# Substitutions in an antibody Fv against a barstar domain protein

The target is a barstar (barnase inhibitor) domain-containing protein from Streptomycetaceae.

Target sequence (residues unprefixed): MTHSERDGELTVDLRGAAVGTLEDFWDAVAAPCALPGWFGRNLDAWADALNGGGVSAVVDGHTLVVHADRRGLFAGDRPEARALAAVFEEGRHRLVVHPEGG

Starting Fv (heavy chain H:, light chain L:, each numbered sequentially): VH: QITLKESGPTLVKPTQTLTLTCTVSGFSLTISGIHWIRQPPGKALEWLGVIMMGGPTLYNAAFMSRLTITKDNSKNQVVLTMNNMDPVDTATYYCARFSTKYGKSVYWGQGTLVTVSS VL: DIQMTQSPSSLSASVGDRVTITCKASQDVFKNLAWYQQKPGKAPKLLIYDATNLETGVPDRFSGSGYGTDFTFTISSLQPEDIATYFCQQRYTYQSTFGQGTKLEIK

In silico complex, binder last:
Amino acid sequence: MTHSERDGELTVDLRGAAVGTLEDFWDAVAAPCALPGWFGRNLDAWADALNGGGVSAVVDGHTLVVHADRRGLFAGDRPEARALAAVFEEGRHRLVVHPEGG
Amino acid sequence: QITLKESGPTLVKPTQTLTLTCTVSGFSLTISGIHWIRQPPGKALEWLGVIMMGGPTLYNAAFMSRLTITKDNSKNQVVLTMNNMDPVDTATYYCARFSTKYGKSVYWGQGTLVTVSS
Amino acid sequence: DIQMTQSPSSLSASVGDRVTITCKASQDVFKNLAWYQQKPGKAPKLLIYDATNLETGVPDRFSGSGYGTDFTFTISSLQPEDIATYFCQQRYTYQSTFGQGTKLEIK
């Protein structure tokens, strides 16, 4: 996975990474988002970080854009993936799930 | 001081619609989601659903056909509506804030007992 | 849904005894497990979060251990004020699920 910073956006590219669970997702975003060691690693904590603020100065100072493949965690219609997408949808940060093969 | 308080009817007849209001204080509904959980007498707590700070809702699949959660951020109110009540729905109903920046701030309302009987 | 199976359902012990309660999750919840104390007519009170961390203001006779699917809650030396029902909660998903509870009584 890769990440970059440009014009107030922080892009985290998870395409090609093995993200099968929410635990994998937390591991993948922790460094790019500069999540502190006390980050709760659950959806309520993620909503606080993205939309509440005061968790990560990096996230607070950027529009986060996460790119992922439609596989693993994001394959099918898993409840936890829909919940994760809903956290992004309620604010300015974006989750972009790319079609498989596409 | 962060508080949550549930209010509404304590007695509901079978088939009627239950409406409960969670009034919050000490924080804004724009920075925290609110969960609804119930506890039938002598039984385990059951998660009903959540309304997130931005407005989206998620519901327990077992209840989603008859459950609606809404909110009014300006009134500090979250409203639970459950259709077609049955005696098995007799329970203490709680609203709660589980959202924490440090993984350790959890707040529950005091709960309100709702009895469903003829 | 992630099912939480708690054991035992009830427990009777003497002041000063070590008390142990277990929870088993039907699938991996990693460290996302909380323990609560609930006294009659009261809302649940958080004791332990993330399986092992003591909530602020909670006496250190309470502890938690475990990871993944098997979790243990311990009271090292039971006190009279510890009479309550104790239960676990998984927080891995928004749809939290709870153990059925353990009613703790003093002999």

All structures and binding effects described here are computed, not measured.

## H:G54Y

H:G54Y, in CDR-H2, ranks lower than the starting design, which remains the template. The glycine backbone hydrogen-bonds to E90. The tyrosine design has no reliable pose, so a poor fit for the rigid ring is only a possibility.

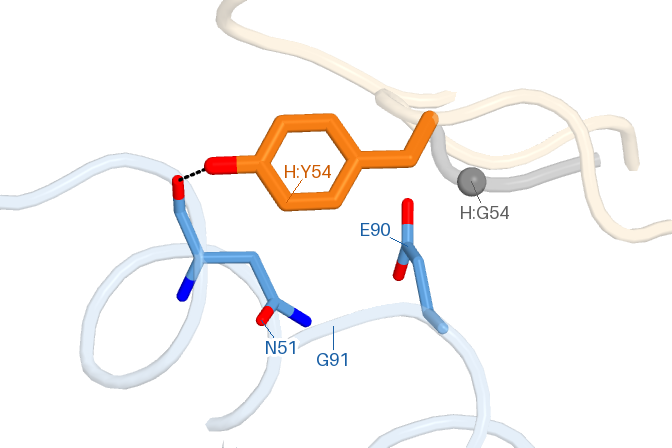
H:G54Y is shown with the old side chain gray, the new one orange, and target residues N51, E90 and G91 blue. The close-ups each come from a single predicted structure, whose polar contacts are dashed; the text counts only contacts that most of the models share.

## H:S99R

The modelled interaction gets weaker with H:S99R, and serine stays. Its small hydroxyl hydrogen-bonds to D48 from CDR-H3. Arginine would complement that charge but may need too much room; the design cannot be placed with any certainty.

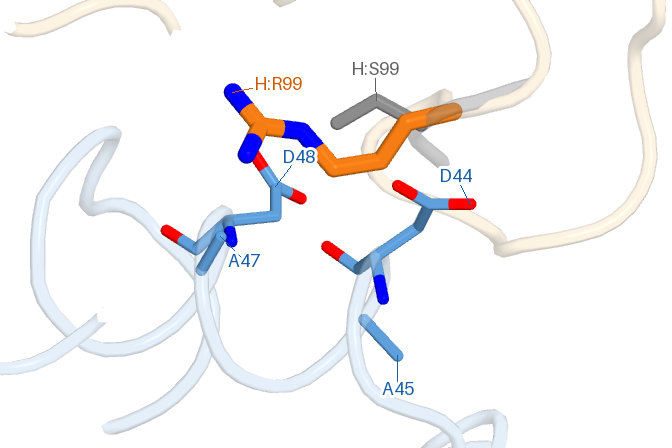
H:S99R is shown with target residues D44, A45, A47 and D48.

## H:M52Y

H:M52Y gives a poorer predicted binder and is dropped. The flexible CDR-H2 methionine lies against A86, V87 and E90 on a target helix. A stiff ring may follow that surface less well, though no dependable pose confirms this.

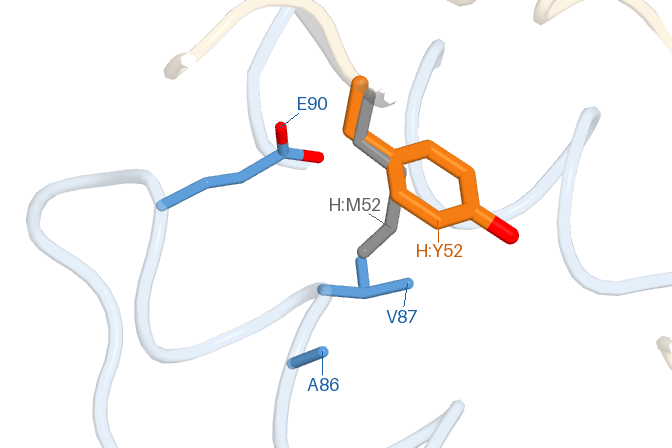
H:M52Y is laid onto the template's pose, with target residues A86, V87 and E90.

## L:D50A

In CDR-L2, L:D50A ranks lower and is not kept. The aspartate only grazes G40, and the alanine design's placement is uncertain, so the contacts leave the loss unexplained.

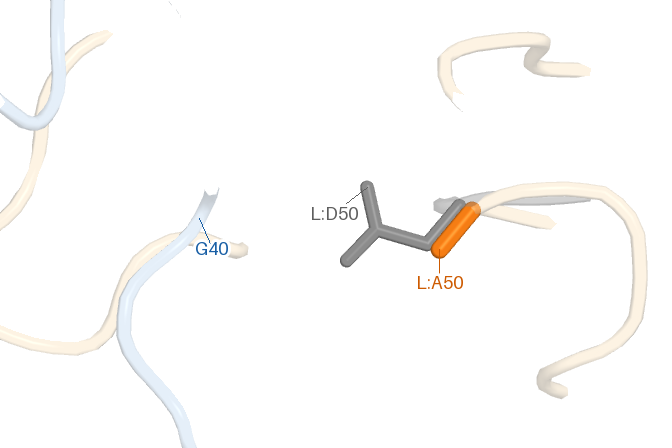
L:D50A is shown with target residue G40.

## H:G54K

H:G54K makes a better predicted binder and becomes the template. Lysine keeps the backbone hydrogen bond to E90 and also rests against that residue, while H:M53 gains contact with G52 and H:T100 with A45. A flexible, positive side chain plausibly suits this acidic spot better than tyrosine does.

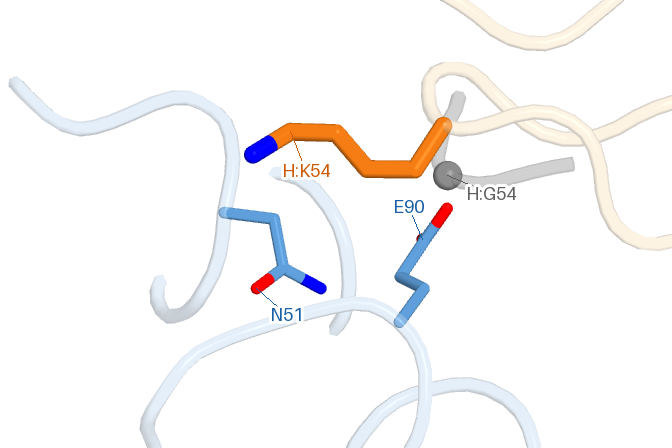
H:G54K is shown with target residues N51 and E90.

## L:N32D

With L:N32D the design ranks far lower, so asparagine is retained. Its amide hydrogen-bonds to E23 from CDR-L1. Aspartate cannot donate that bond and would face a like charge, a reasonable explanation that lacks a trustworthy pose to support it.

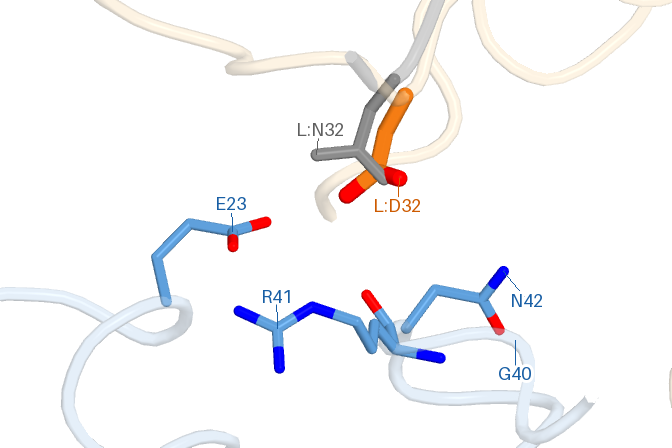
L:N32D is shown with target residues E23, G40, R41 and N42.

## H:M52R

H:M52R ranks about level with the template, which stands. Methionine touches A86 and E90, whereas arginine hydrogen-bonds to the backbone of target G54 in a different binding pose. The tie therefore says little about how arginine fits the original site.

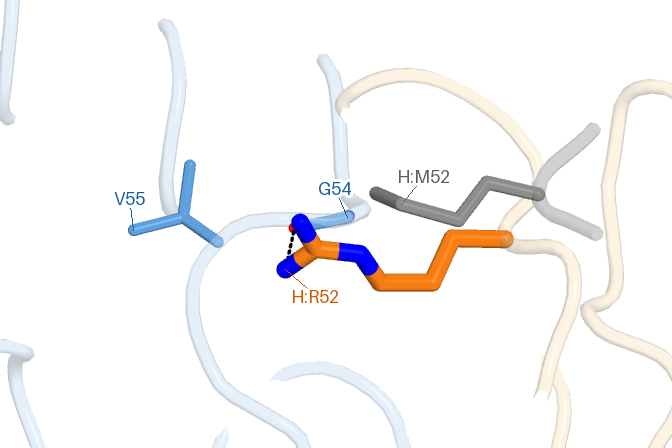
H:M52R is shown with target residues G54 and V55, the old binder laid onto the new pose.

## H:K101N

The modelled interaction gets stronger with H:K101N, which is carried forward. The CDR-H3 lysine lies along W38, D48 and V55 and hydrogen-bonds to the G53 backbone. Asparagine sits against W38 and A45, bonding to D48 and the backbones of G40 and A45. A short amide that both donates and accepts hydrogen bonds appears to match this site better than a long cation.

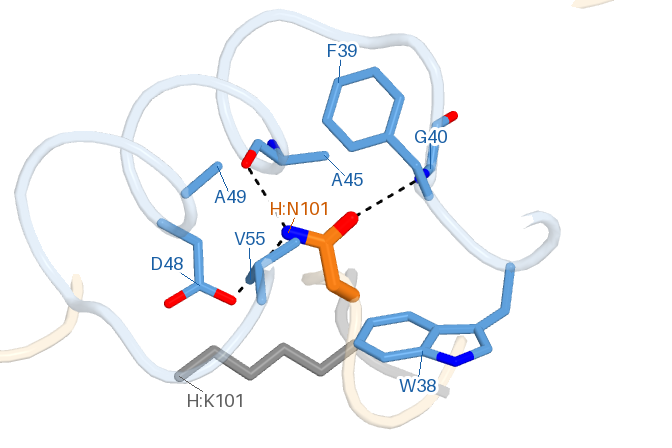
H:K101N is shown with target residues including W38, G40, A45, D48 and V55.

## H:P56K

H:P56K ranks higher and joins the template. Proline, in CDR-H2, simply leans on E90. Lysine contacts A86 and E90, forms a salt bridge with E89 and hydrogen-bonds to E90 through its backbone. The H:G55 backbone also engages E90, while L:K31 loses its packing against R41. Either the charge or the backbone NH, which proline lacks, could account for the gain.

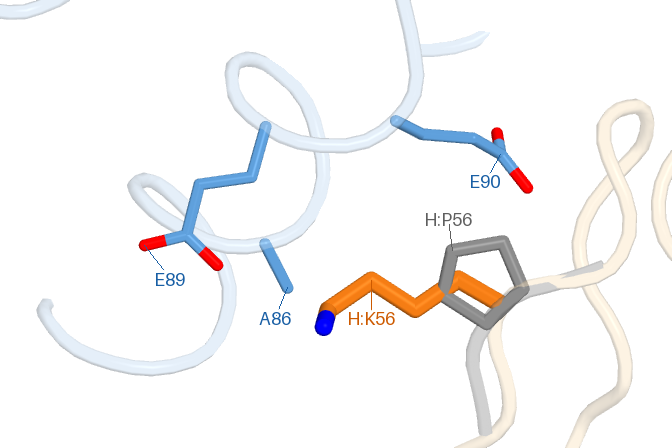
H:P56K is shown with target residues A86, E89 and E90.

## H:K56N

Predicted binding is essentially unchanged by H:K56N, so lysine stays. Asparagine gives up the E89 salt bridge, keeps the backbone bond to E90 and hydrogen-bonds to the A86 backbone; L:K31 again meets R41. The salt bridge thus seems replaceable, and the advantage over proline may lie mainly in the backbone.

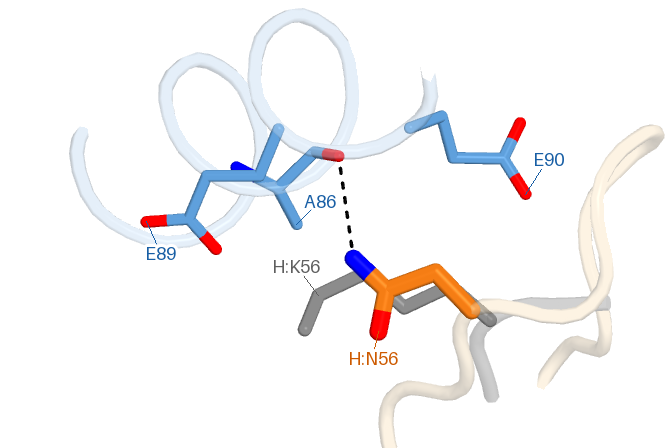
H:K56N is shown with target residues A86, E89 and E90.

## L:Y92E/L:Y94W

The CDR-L3 pair L:Y92E/L:Y94W yields a poorer predicted binder and is set aside. Glutamate still touches L22 but loses tyrosine's hydrogen bond to that backbone and its contact with E80, and brings negative charge near E23. Tryptophan keeps the contacts with L43, D44, A83 and V87, adds A47, and hydrogen-bonds to D44 instead of the L43 backbone. H:M53 also loses its backbone bond to E90. Repulsion is a plausible cause, but neither substitution is tested alone.

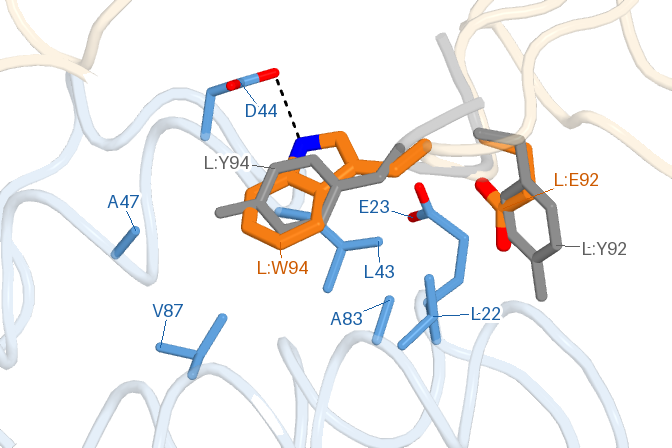
L:Y92E/L:Y94W is shown with target residues including L22, E23, L43, D44 and V87.

## L:F30Y

L:F30Y makes the modelled interaction much weaker, and phenylalanine remains. Both rings lie against T21 and E23 from CDR-L1, so the contacts do not reveal why an added hydroxyl costs so much.

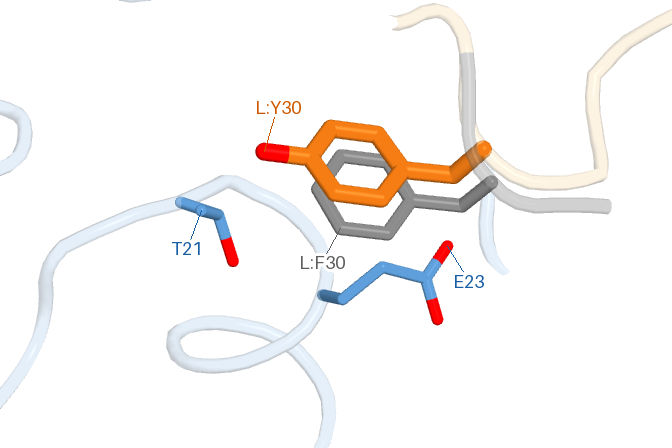
L:F30Y is shown with target residues T21 and E23.

## H:M52L/L:Y94F

H:M52L/L:Y94F is a better predicted binder, and both substitutions enter the template. Leucine retains methionine's contact with E90 but not those with A86 and V87. Phenylalanine covers L43, D44, A83 and V87 as tyrosine does, without the hydrogen bond to the L43 backbone. This largely nonpolar patch may prefer a plain ring, although the credit cannot be divided.

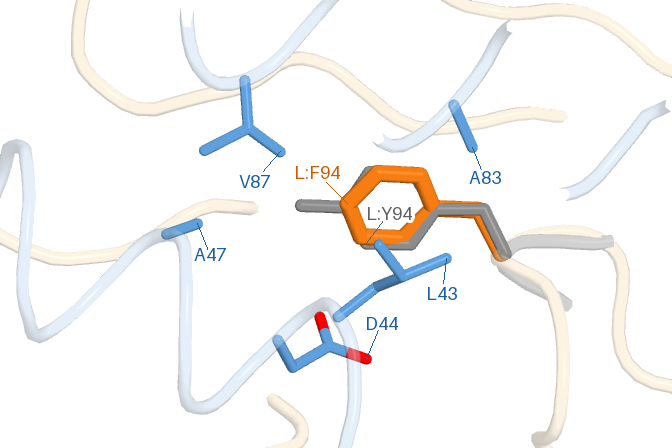
L:Y94F is shown with target residues L43, D44, A47, A83 and V87.

## H:L52F/H:S99T

Together, H:L52F/H:S99T rank lower, and neither is kept. Phenylalanine touches E90 as leucine does, and threonine preserves serine's hydrogen bond to D48, but L:Y92 loses its bond to the L22 backbone. Extra bulk at either position may shift the fit, in keeping with the earlier losses for H:M52Y and H:S99R.

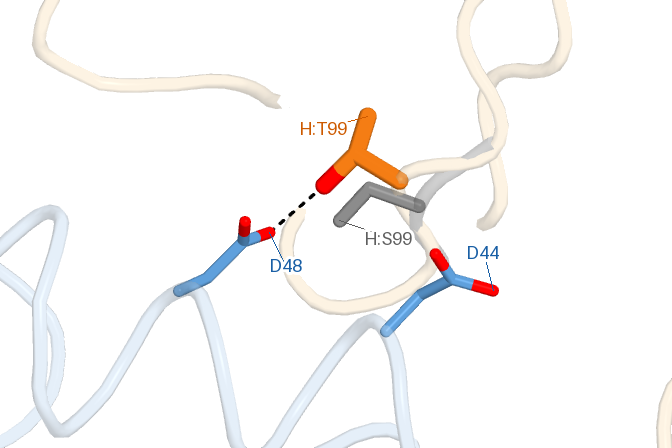
H:S99T is shown with target residues D44 and D48.

## H:I31N

H:I31N, in CDR-H1, leaves the ranking about where it is, and the template is unchanged. Isoleucine rests on G52, whereas asparagine only brushes G52 and D48. H:M53 gains contact with G52 and L:K31 is no longer close to the positive R41, which may offset the looser contact.

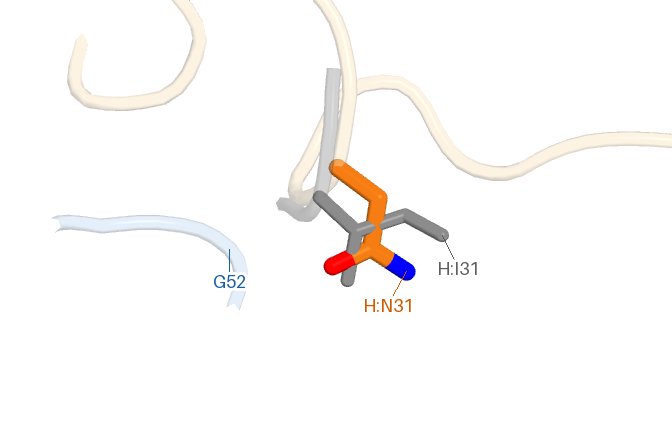
H:I31N is shown with target residue G52.

## H:K54R/L:F94H

A far poorer predicted binder results from H:K54R/L:F94H, which is discarded. Arginine maintains the E90 contacts but leaves N51 and approaches the like charge of target R92. Histidine touches L43 and A83 but loses D44 and V87. The salt bridge from L:R91 to D44 and the contact of L:T93 with P79 also disappear. Repulsion and a smaller, more polar ring could each contribute.

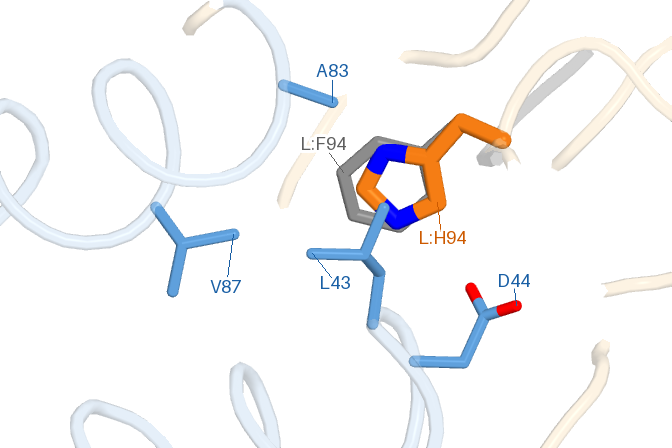
L:F94H is shown with target residues L43, D44, A83 and V87.

## H:G55N/H:Y102V

The modelled interaction holds roughly steady with H:G55N/H:Y102V, and the pair is not adopted. Asparagine loses glycine's backbone bond to E90, and valine scarcely reaches W38, on which the CDR-H3 tyrosine rests. H:S99 loses its bond to D48, while H:N101 gains contact with V55. The contacts do not make clear why these losses are tolerated.

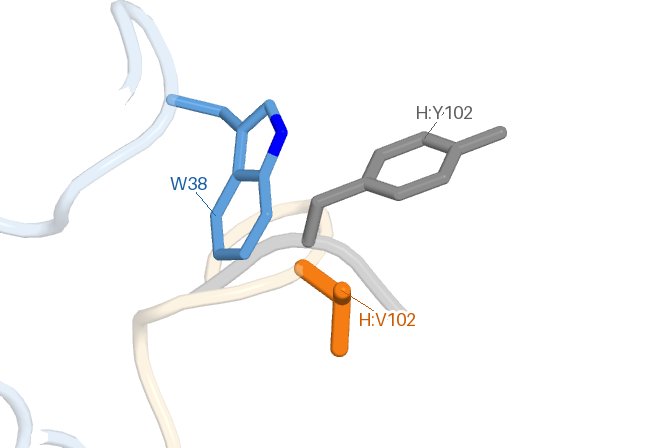
H:Y102V is shown with target residue W38.

## H:I31K/L:R91Y

H:I31K/L:R91Y ranks higher and becomes the template. Lysine keeps isoleucine's contact with G52 and adds a hydrogen bond to its backbone. In CDR-L3, tyrosine gives up arginine's salt bridge with D44 and merely skims N42. Elsewhere, H:M53 meets G52, H:N101 bonds to D48 and L:N32 to the R41 backbone, while L:T93 leaves P79. The added hydrogen bonds may outweigh the lost salt bridge, but the gain belongs to the pair.

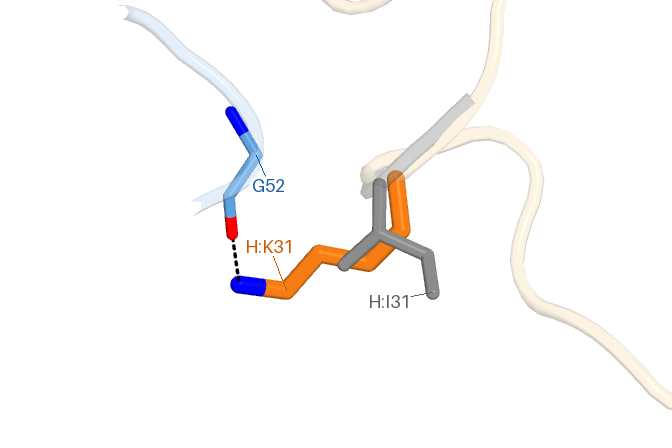
H:I31K is shown with target residue G52.

## What the predictions favor

The best design carries H:I31K/H:M52L/H:G54K/H:P56K/H:K101N/L:R91Y/L:Y94F. It ranks far higher than the start, and its interface is modelled with confidence.

Final sequence: VH: QITLKESGPTLVKPTQTLTLTCTVSGFSLTKSGIHWIRQPPGKALEWLGVILMKGKTLYNAAFMSRLTITKDNSKNQVVLTMNNMDPVDTATYYCARFSTNYGKSVYWGQGTLVTVSS VL: DIQMTQSPSSLSASVGDRVTITCKASQDVFKNLAWYQQKPGKAPKLLIYDATNLETGVPDRFSGSGYGTDFTFTISSLQPEDIATYFCQQYYTFQSTFGQGTKLEIK

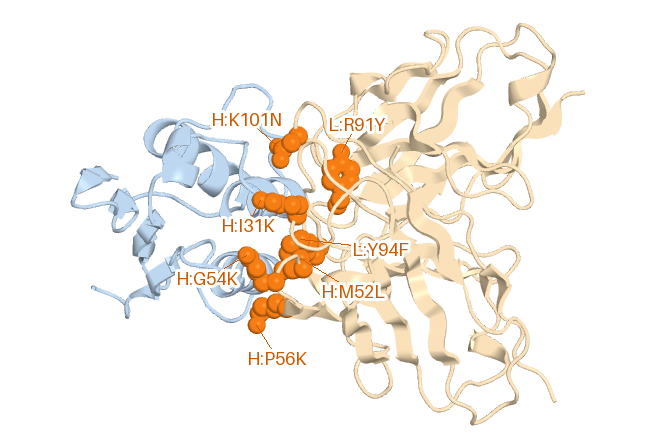
The final complex is shown with the target pale blue, the binder pale orange and side chains that differ from the start as orange spheres.

The predictions favor hydrogen-bond donors facing the target's acidic helices. CDR-H2 holds E90 through the backbone of H:M53 to H:K56, with lysine preferred at H:54 and lysine or asparagine, rather than proline, at H:56. Around D48, they favor a small serine at H:99 and an amide at H:101, accompanied by a salt bridge from H:K104. H:H35 bonds to D44.

The light chain supplies aromatic surfaces: L:F30 against T21 and E23, L:Y92 against L22, and L:F94 over L43, A83 and V87. The support for L:F94 is shared with H:L52, just as that for H:K31 is shared with L:Y91.

The predictions disfavor acidic side chains near E23, aromatic rings at H:52 or H:54, larger residues at H:99, tyrosine at L:30 and alanine at L:50. Arginine at H:54 and histidine or tryptophan at L:94 are also suspect, though each appears only in a paired substitution.